The target is an anti-sigma factor antagonist from Gammaproteobacteria.

Target sequence: MKPMMYTLNNWQVVTLTGELDALFVSEHRDVFETLAVRESSVLADLSEVHFIDSSGIGALVFLYKRLKAKNYDLALICDNGQPRELLKLLHIDNTLHCYSSLKEFIMANNE

Starting minibinder: MPKFRIVNIWAKGGHVYVLLYDEDGDFVVVRLSKREARAFISRFSDDEILDLLEIFYDLALRYGPEEILDKILELVEEVEQ

Every structure here is computed, and each verdict on binding comes from those models rather than from measurement.

Round 1. What's the binding verdict on p.Asn8Gly/p.Leu61Ile?

Prediction: Unfavorable, with much weaker binding. In the binder's first strand, Asn8 hydrogen-bonds to target Asp53 and Ser54, whereas glycine only grazes Ser54. In helix 2, Ile61 keeps leucine's contact with target Arg29 and adds Val25. The lost hydrogen bonds are the likelier cause, though neither swap is tried alone.

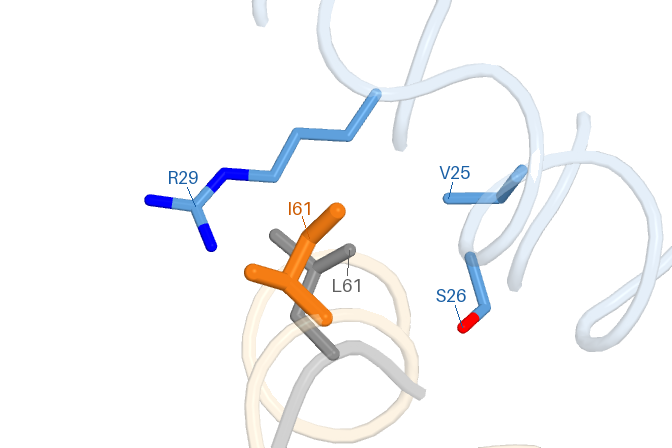
The p.Leu61Ile swap beside target Val25, Ser26 and Arg29, with the old side chain gray, the new one orange and target residues blue. In every panel, a dashed line is a polar contact in that particular model; the text goes by what most predictions agree on, which may be fewer bonds.

Round 2. Should I expect p.Leu61Gln to leave binding intact, or change it?

Prediction: Leave it intact. Glutamine still lies against target Arg29 and adds a hydrogen bond to it, without evident benefit. This position seems not to need a hydrophobic side chain. The starting design remains the current lead.

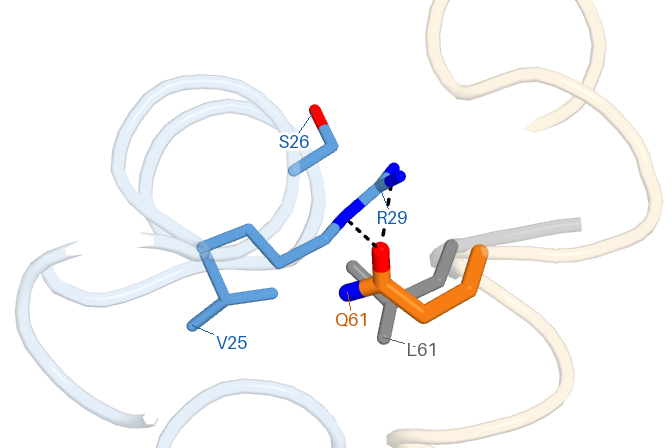
The p.Leu61Gln swap near target Val25, Ser26 and Arg29.

Round 3. Is the p.Lys34Leu variant worse at binding than the current lead?

Prediction: No, it is equivalent. Lys34, in the binder's first helix, forms a salt bridge with target Glu85, which leucine only brushes. That charge pair apparently contributes little, and the swap is not kept.

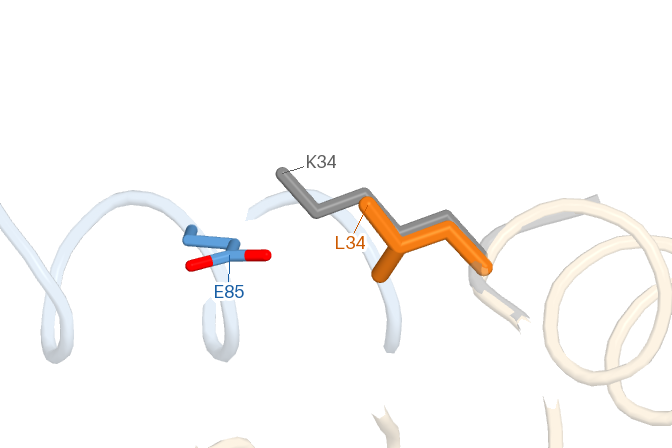
The p.Lys34Leu swap opposite target Glu85.

Round 4. Would p.Ala11Ile make a stronger or a weaker candidate?

Prediction: Stronger, it seems. This first-strand position keeps its backbone hydrogen bond to target Gln82, and isoleucine now reaches Glu85, Leu86 and Leu89. The larger side chain probably covers nonpolar surface that alanine leaves open. This variant becomes the current lead.

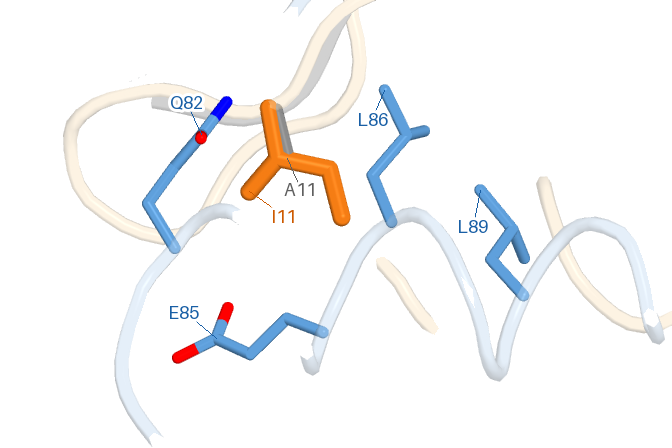
The p.Ala11Ile swap among target Gln82, Glu85, Leu86 and Leu89.

Round 5. What does p.Asp51Ser/p.Glu54Arg do to target engagement?

Prediction: Probably much weaker engagement. In the current lead, both helix 2 acids pair with target Lys65, and Glu54 also rests against Phe62. The variant cannot be placed reliably on the target, plausibly because both salt bridges go and a positive charge arrives beside the lysine.

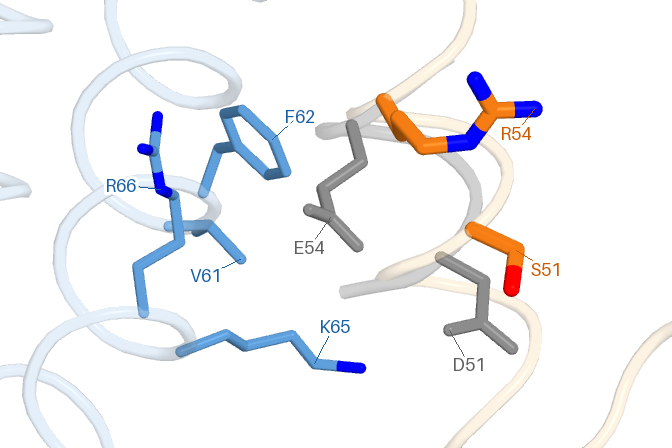
The p.Asp51Ser/p.Glu54Arg swaps with target Val61, Phe62, Lys65 and Arg66.

Round 6. If p.Asp51Ser alone were built, would it beat the current lead?

Prediction: Probably not; they'd be even. Serine gives up the bridge to target Lys65 and finds no lasting partner. Asp51 thus looks dispensable while binder Glu54 remains, implicating Arg54, alone or in combination, in round 5. The current lead stays.

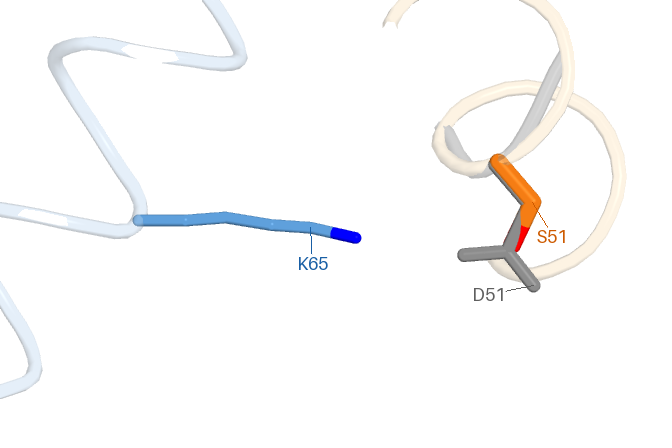
The p.Asp51Ser swap near target Lys65.

Round 7. What's the binding verdict on p.Leu53Tyr?

Prediction: Unfavorable, with far weaker binding. Leu53, on the binder's second helix, nestles among target Ser54, Ile57, Val61 and Ile92. With tyrosine, no dependable complex emerges. Its ring and hydroxyl are probably too bulky and polar for this mostly greasy pocket.

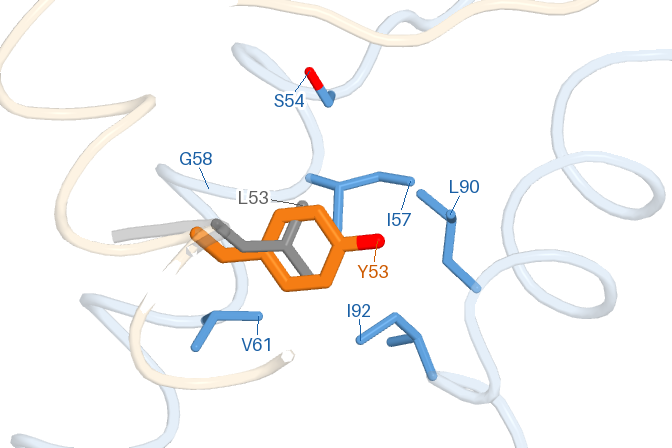
The p.Leu53Tyr swap amid target Ser54, Ile57, Val61 and Ile92.

Round 8. Should I expect p.Ile9Leu/p.Tyr57Gln/p.Ala60Gly to preserve binding, or change it?

Prediction: Change it, much for the worse. In the current lead, Ile9's backbone hydrogen-bonds to target Ser54. On helix 2, Tyr57 covers target Val25, Gly58, Ala59 and Phe62, while Ala60 meets Ala22. The variant's placement is uncertain. Losing the ring could matter, as could a helix-loosening glycine, but the effects cannot be separated.

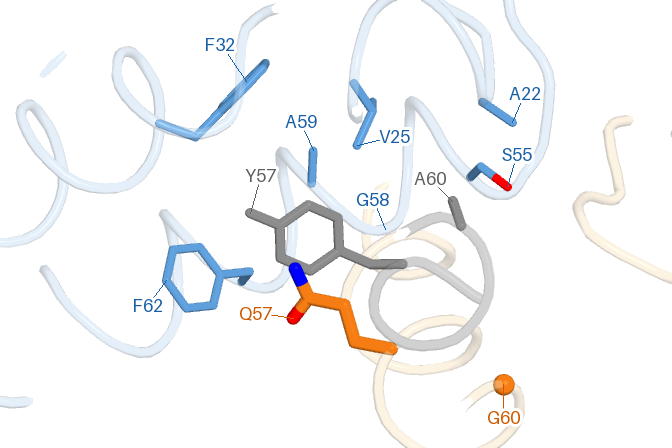
The p.Tyr57Gln/p.Ala60Gly swaps overlaid on the earlier pose, near target Ala22, Val25 and Phe62.

Round 9. Is the p.Ala60Gln variant a worse binder than the current lead?

Prediction: Yes, it is worse. Glutamine keeps alanine's contact with target Ala22 and adds Val25, so lost contacts do not explain the result. A long polar side chain may sit poorly against these small nonpolar residues.

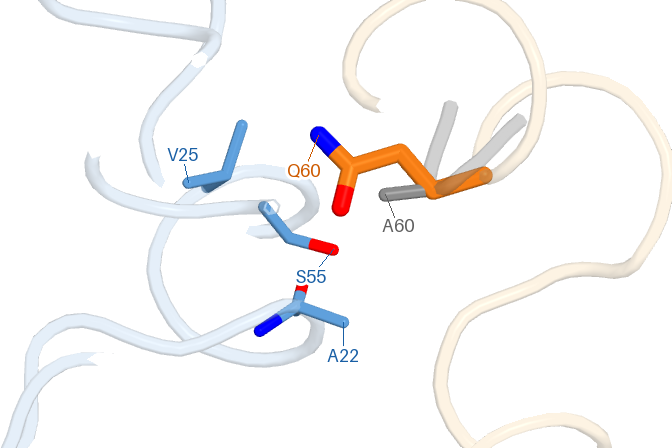
The p.Ala60Gln swap beside target Ala22, Val25 and Ser55.

Round 10. Would p.Leu50Met/p.Leu53Val be a stronger or a weaker candidate?

Prediction: Stronger, it seems. On helix 2, Leu50 touches target Val61, while flexible methionine extends to Tyr64, Ile92 and Thr95 too. The smaller Val53 keeps target Ile57 and Val61, leaves Ser54 and Ile92, and gains Gly58. The pair may share the hydrophobic surface better, though neither earns separate credit. Both join the current lead.

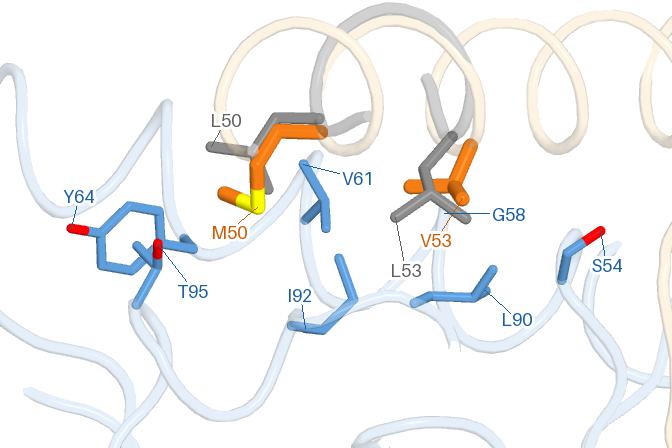
The p.Leu50Met/p.Leu53Val swaps with target Gly58, Val61, Tyr64, Ile92 and Thr95.

Round 11. How does p.Arg38Lys/p.Leu61Val/p.Glu66Lys affect target engagement?

Prediction: Probably no change. Helix 1's Lys38 only skims target Leu89, as arginine does, and Val61 retains the contact with target Arg29. Binder position 66, in helix 3, has no steady partner with either charge. These sites look peripheral, and the swaps are dropped.

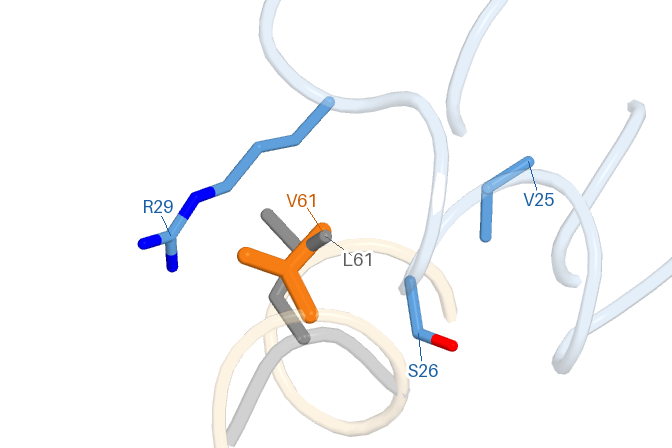
The p.Leu61Val swap near target Val25, Ser26 and Arg29.

Round 12. If built, would p.Ile11Glu/p.Arg38Lys/p.Tyr57Arg beat the current lead?

Prediction: Probably not; it would fall far short. No trustworthy arrangement is found. Charges replace both Ile11, against target Leu86 and Leu89, and Tyr57, against target Val25 and Phe62. Either could be costly on nonpolar surface, whereas Lys38 is tolerated in round 11.

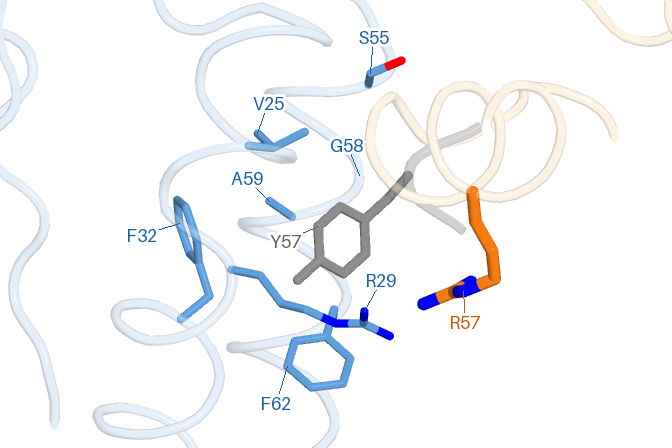
The p.Tyr57Arg swap superimposed on the earlier pose, near target Val25, Arg29 and Phe62.

Round 13. What's the binding verdict on p.Ile41Phe/p.Phe56Asn?

Prediction: Unfavorable, with much weaker binding. In the current lead, helix 1's Ile41 leans on target Leu89 and Leu90. Helix 2's Phe56 lies against target Ser54 and makes a backbone hydrogen bond to Ser55. The variant's position is unresolved. Position 41 stays hydrophobic while 56 loses its ring, making asparagine the more plausible cause.

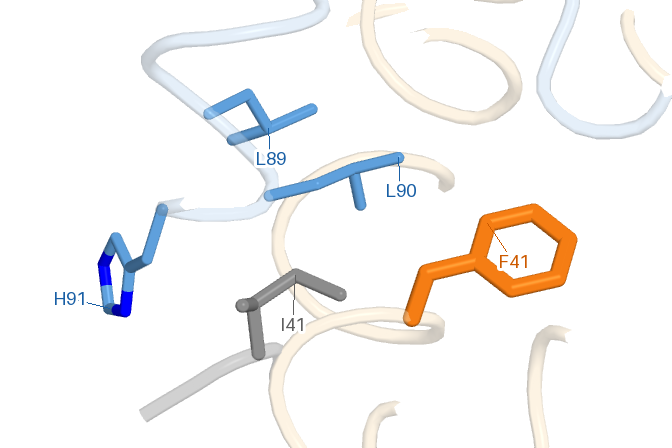
The p.Ile41Phe swap overlaid on the earlier pose, beside target Leu89, Leu90 and His91.

Round 14. Should I expect p.Ile49Phe to leave binding intact, or change it?

Prediction: Change it, greatly for the worse. Both side chains at this helix 2 position touch target Leu90. Binder Phe56 loses its hydrogen bond to target Ser55, but the contacts hardly explain so large a drop. The rigid ring may crowd its neighbors.

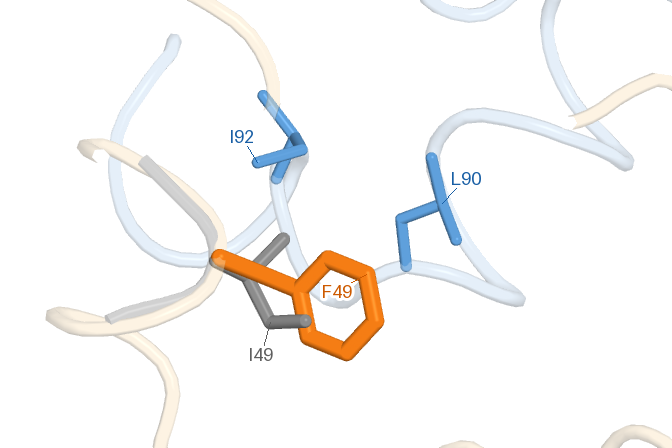
The p.Ile49Phe swap next to target Leu90 and Ile92.

Round 15. Is p.Met50Ser/p.Tyr57Lys/p.Gly64Asp worse at binding than the current lead?

Prediction: Yes, far worse. The modelled complex is unreliable. Serine is too short to replace Met50 against target Val61, Tyr64, Ile92 and Thr95, and lysine lacks Tyr57's flat ring. Gly64, in a binder loop, has no steady target contact to lose. Reduced hydrophobic packing is a reasonable guess, with no swap isolated.

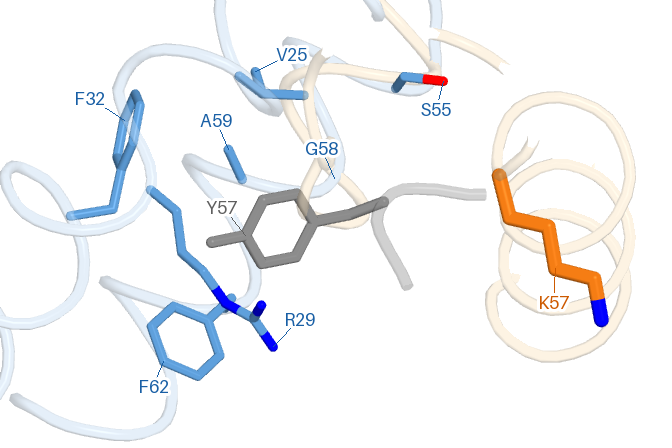
The p.Tyr57Lys swap laid over the earlier pose, near target Val25, Arg29 and Phe62.

Round 16. Would p.Ile41Met/p.Val53Ile/p.Ala60Glu be a stronger or a weaker candidate?

Prediction: Much weaker, it seems. Met41 keeps target Leu89 and Leu90. Ile53 trades target Gly58 for Leu90 and Ile92, while binder Met50 loses Ile92. Glu60 leaves target Ala22 for Ser26 and a salt bridge with Arg29. Crowding at 53 or a long polar residue at 60, echoing round 9, may outweigh the new bridge.

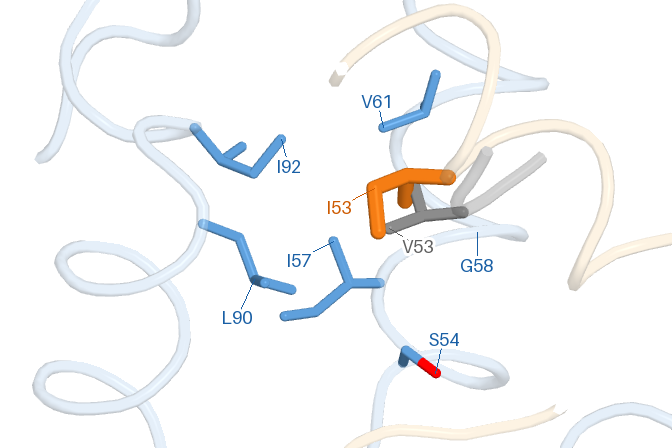
The p.Val53Ile swap among target Ile57, Gly58, Val61, Leu90 and Ile92.

Round 17. What follows from p.Ile41Phe/p.Leu61Val/p.Pro65Ile for target engagement?

Prediction: Probably stronger engagement. Phe41 retains target Leu89 and Leu90, and Val61 retains Arg29. In helix 3, Ile65 adds target Ala22 to proline's contact with Leu23. Broader nonpolar coverage may help, but the credit is shared. Phe41 is evidently acceptable here, pointing further toward Asn56 in round 13. All three swaps enter the current lead.

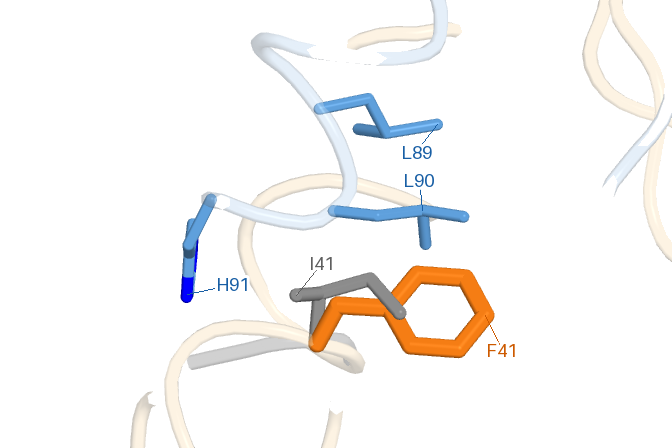
The p.Ile41Phe swap with target Leu89, Leu90 and His91.

Round 18. Assuming p.Ser42Asp were built, would it beat the current lead?

Prediction: Probably not; it would fall short. Ser42, in the binder's first helix, only grazes target His91, and aspartate hydrogen-bonds to it. That gain does not explain the decline; perhaps partly burying a charge costs more than the bond returns.

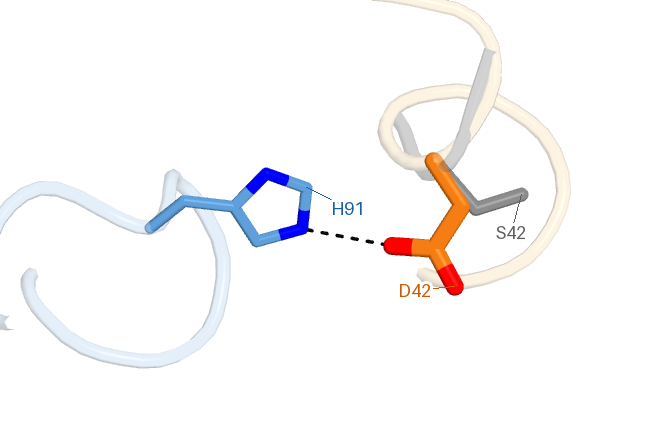
The p.Ser42Asp swap beside target His91.

The best design overall comes from round 17 and carries p.Ala11Ile/p.Ile41Phe/p.Leu50Met/p.Leu53Val/p.Leu61Val/p.Pro65Ile. Its interface is modelled with confidence, and it is predicted to bind far better than the start.

Final sequence: MPKFRIVNIWIKGGHVYVLLYDEDGDFVVVRLSKREARAFFSRFSDDEIMDLVEIFYDLAVRYGIEEILDKILELVEEVEQ

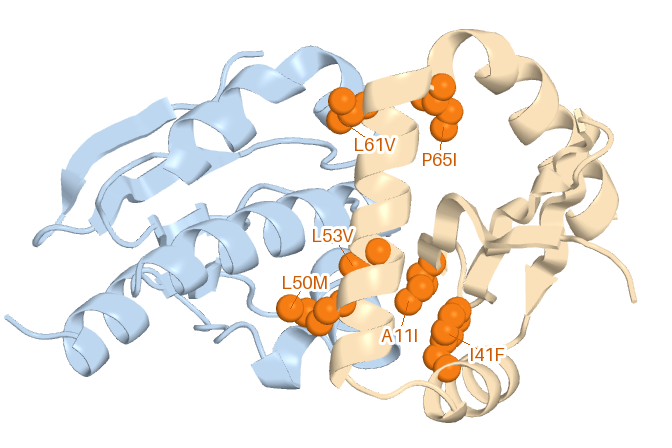
The whole final complex, with the target pale blue, the binder pale orange and side chains changed from the start as orange spheres.

What does this target want from a binder? The predictions favor well-fitted hydrophobic side chains. Binder Ile11 and Phe41 cover the target's Leu86, Leu89 and Leu90 patch, long Met50 and compact Val53 share the surface around target Val61, and Ile65 meets target Ala22 and Leu23. Of these swaps, only Ile11 is shown to help alone.

The models also favor keeping binder Ile49 aliphatic and Ala60 small. Evidence from combined swaps supports aromatic Phe56 and Tyr57, Asn8's hydrogen bonds to target Asp53 and Ser54, and acidic Glu54 opposite target Lys65. Binder positions 34, 51 and 61 look more forgiving.

The predictions disfavor rings at binder positions 49 and 53, long polar side chains at 60, aspartate at 42 and, less certainly, charges on the nonpolar patches. An added hydrogen bond or salt bridge does not by itself promise stronger predicted binding.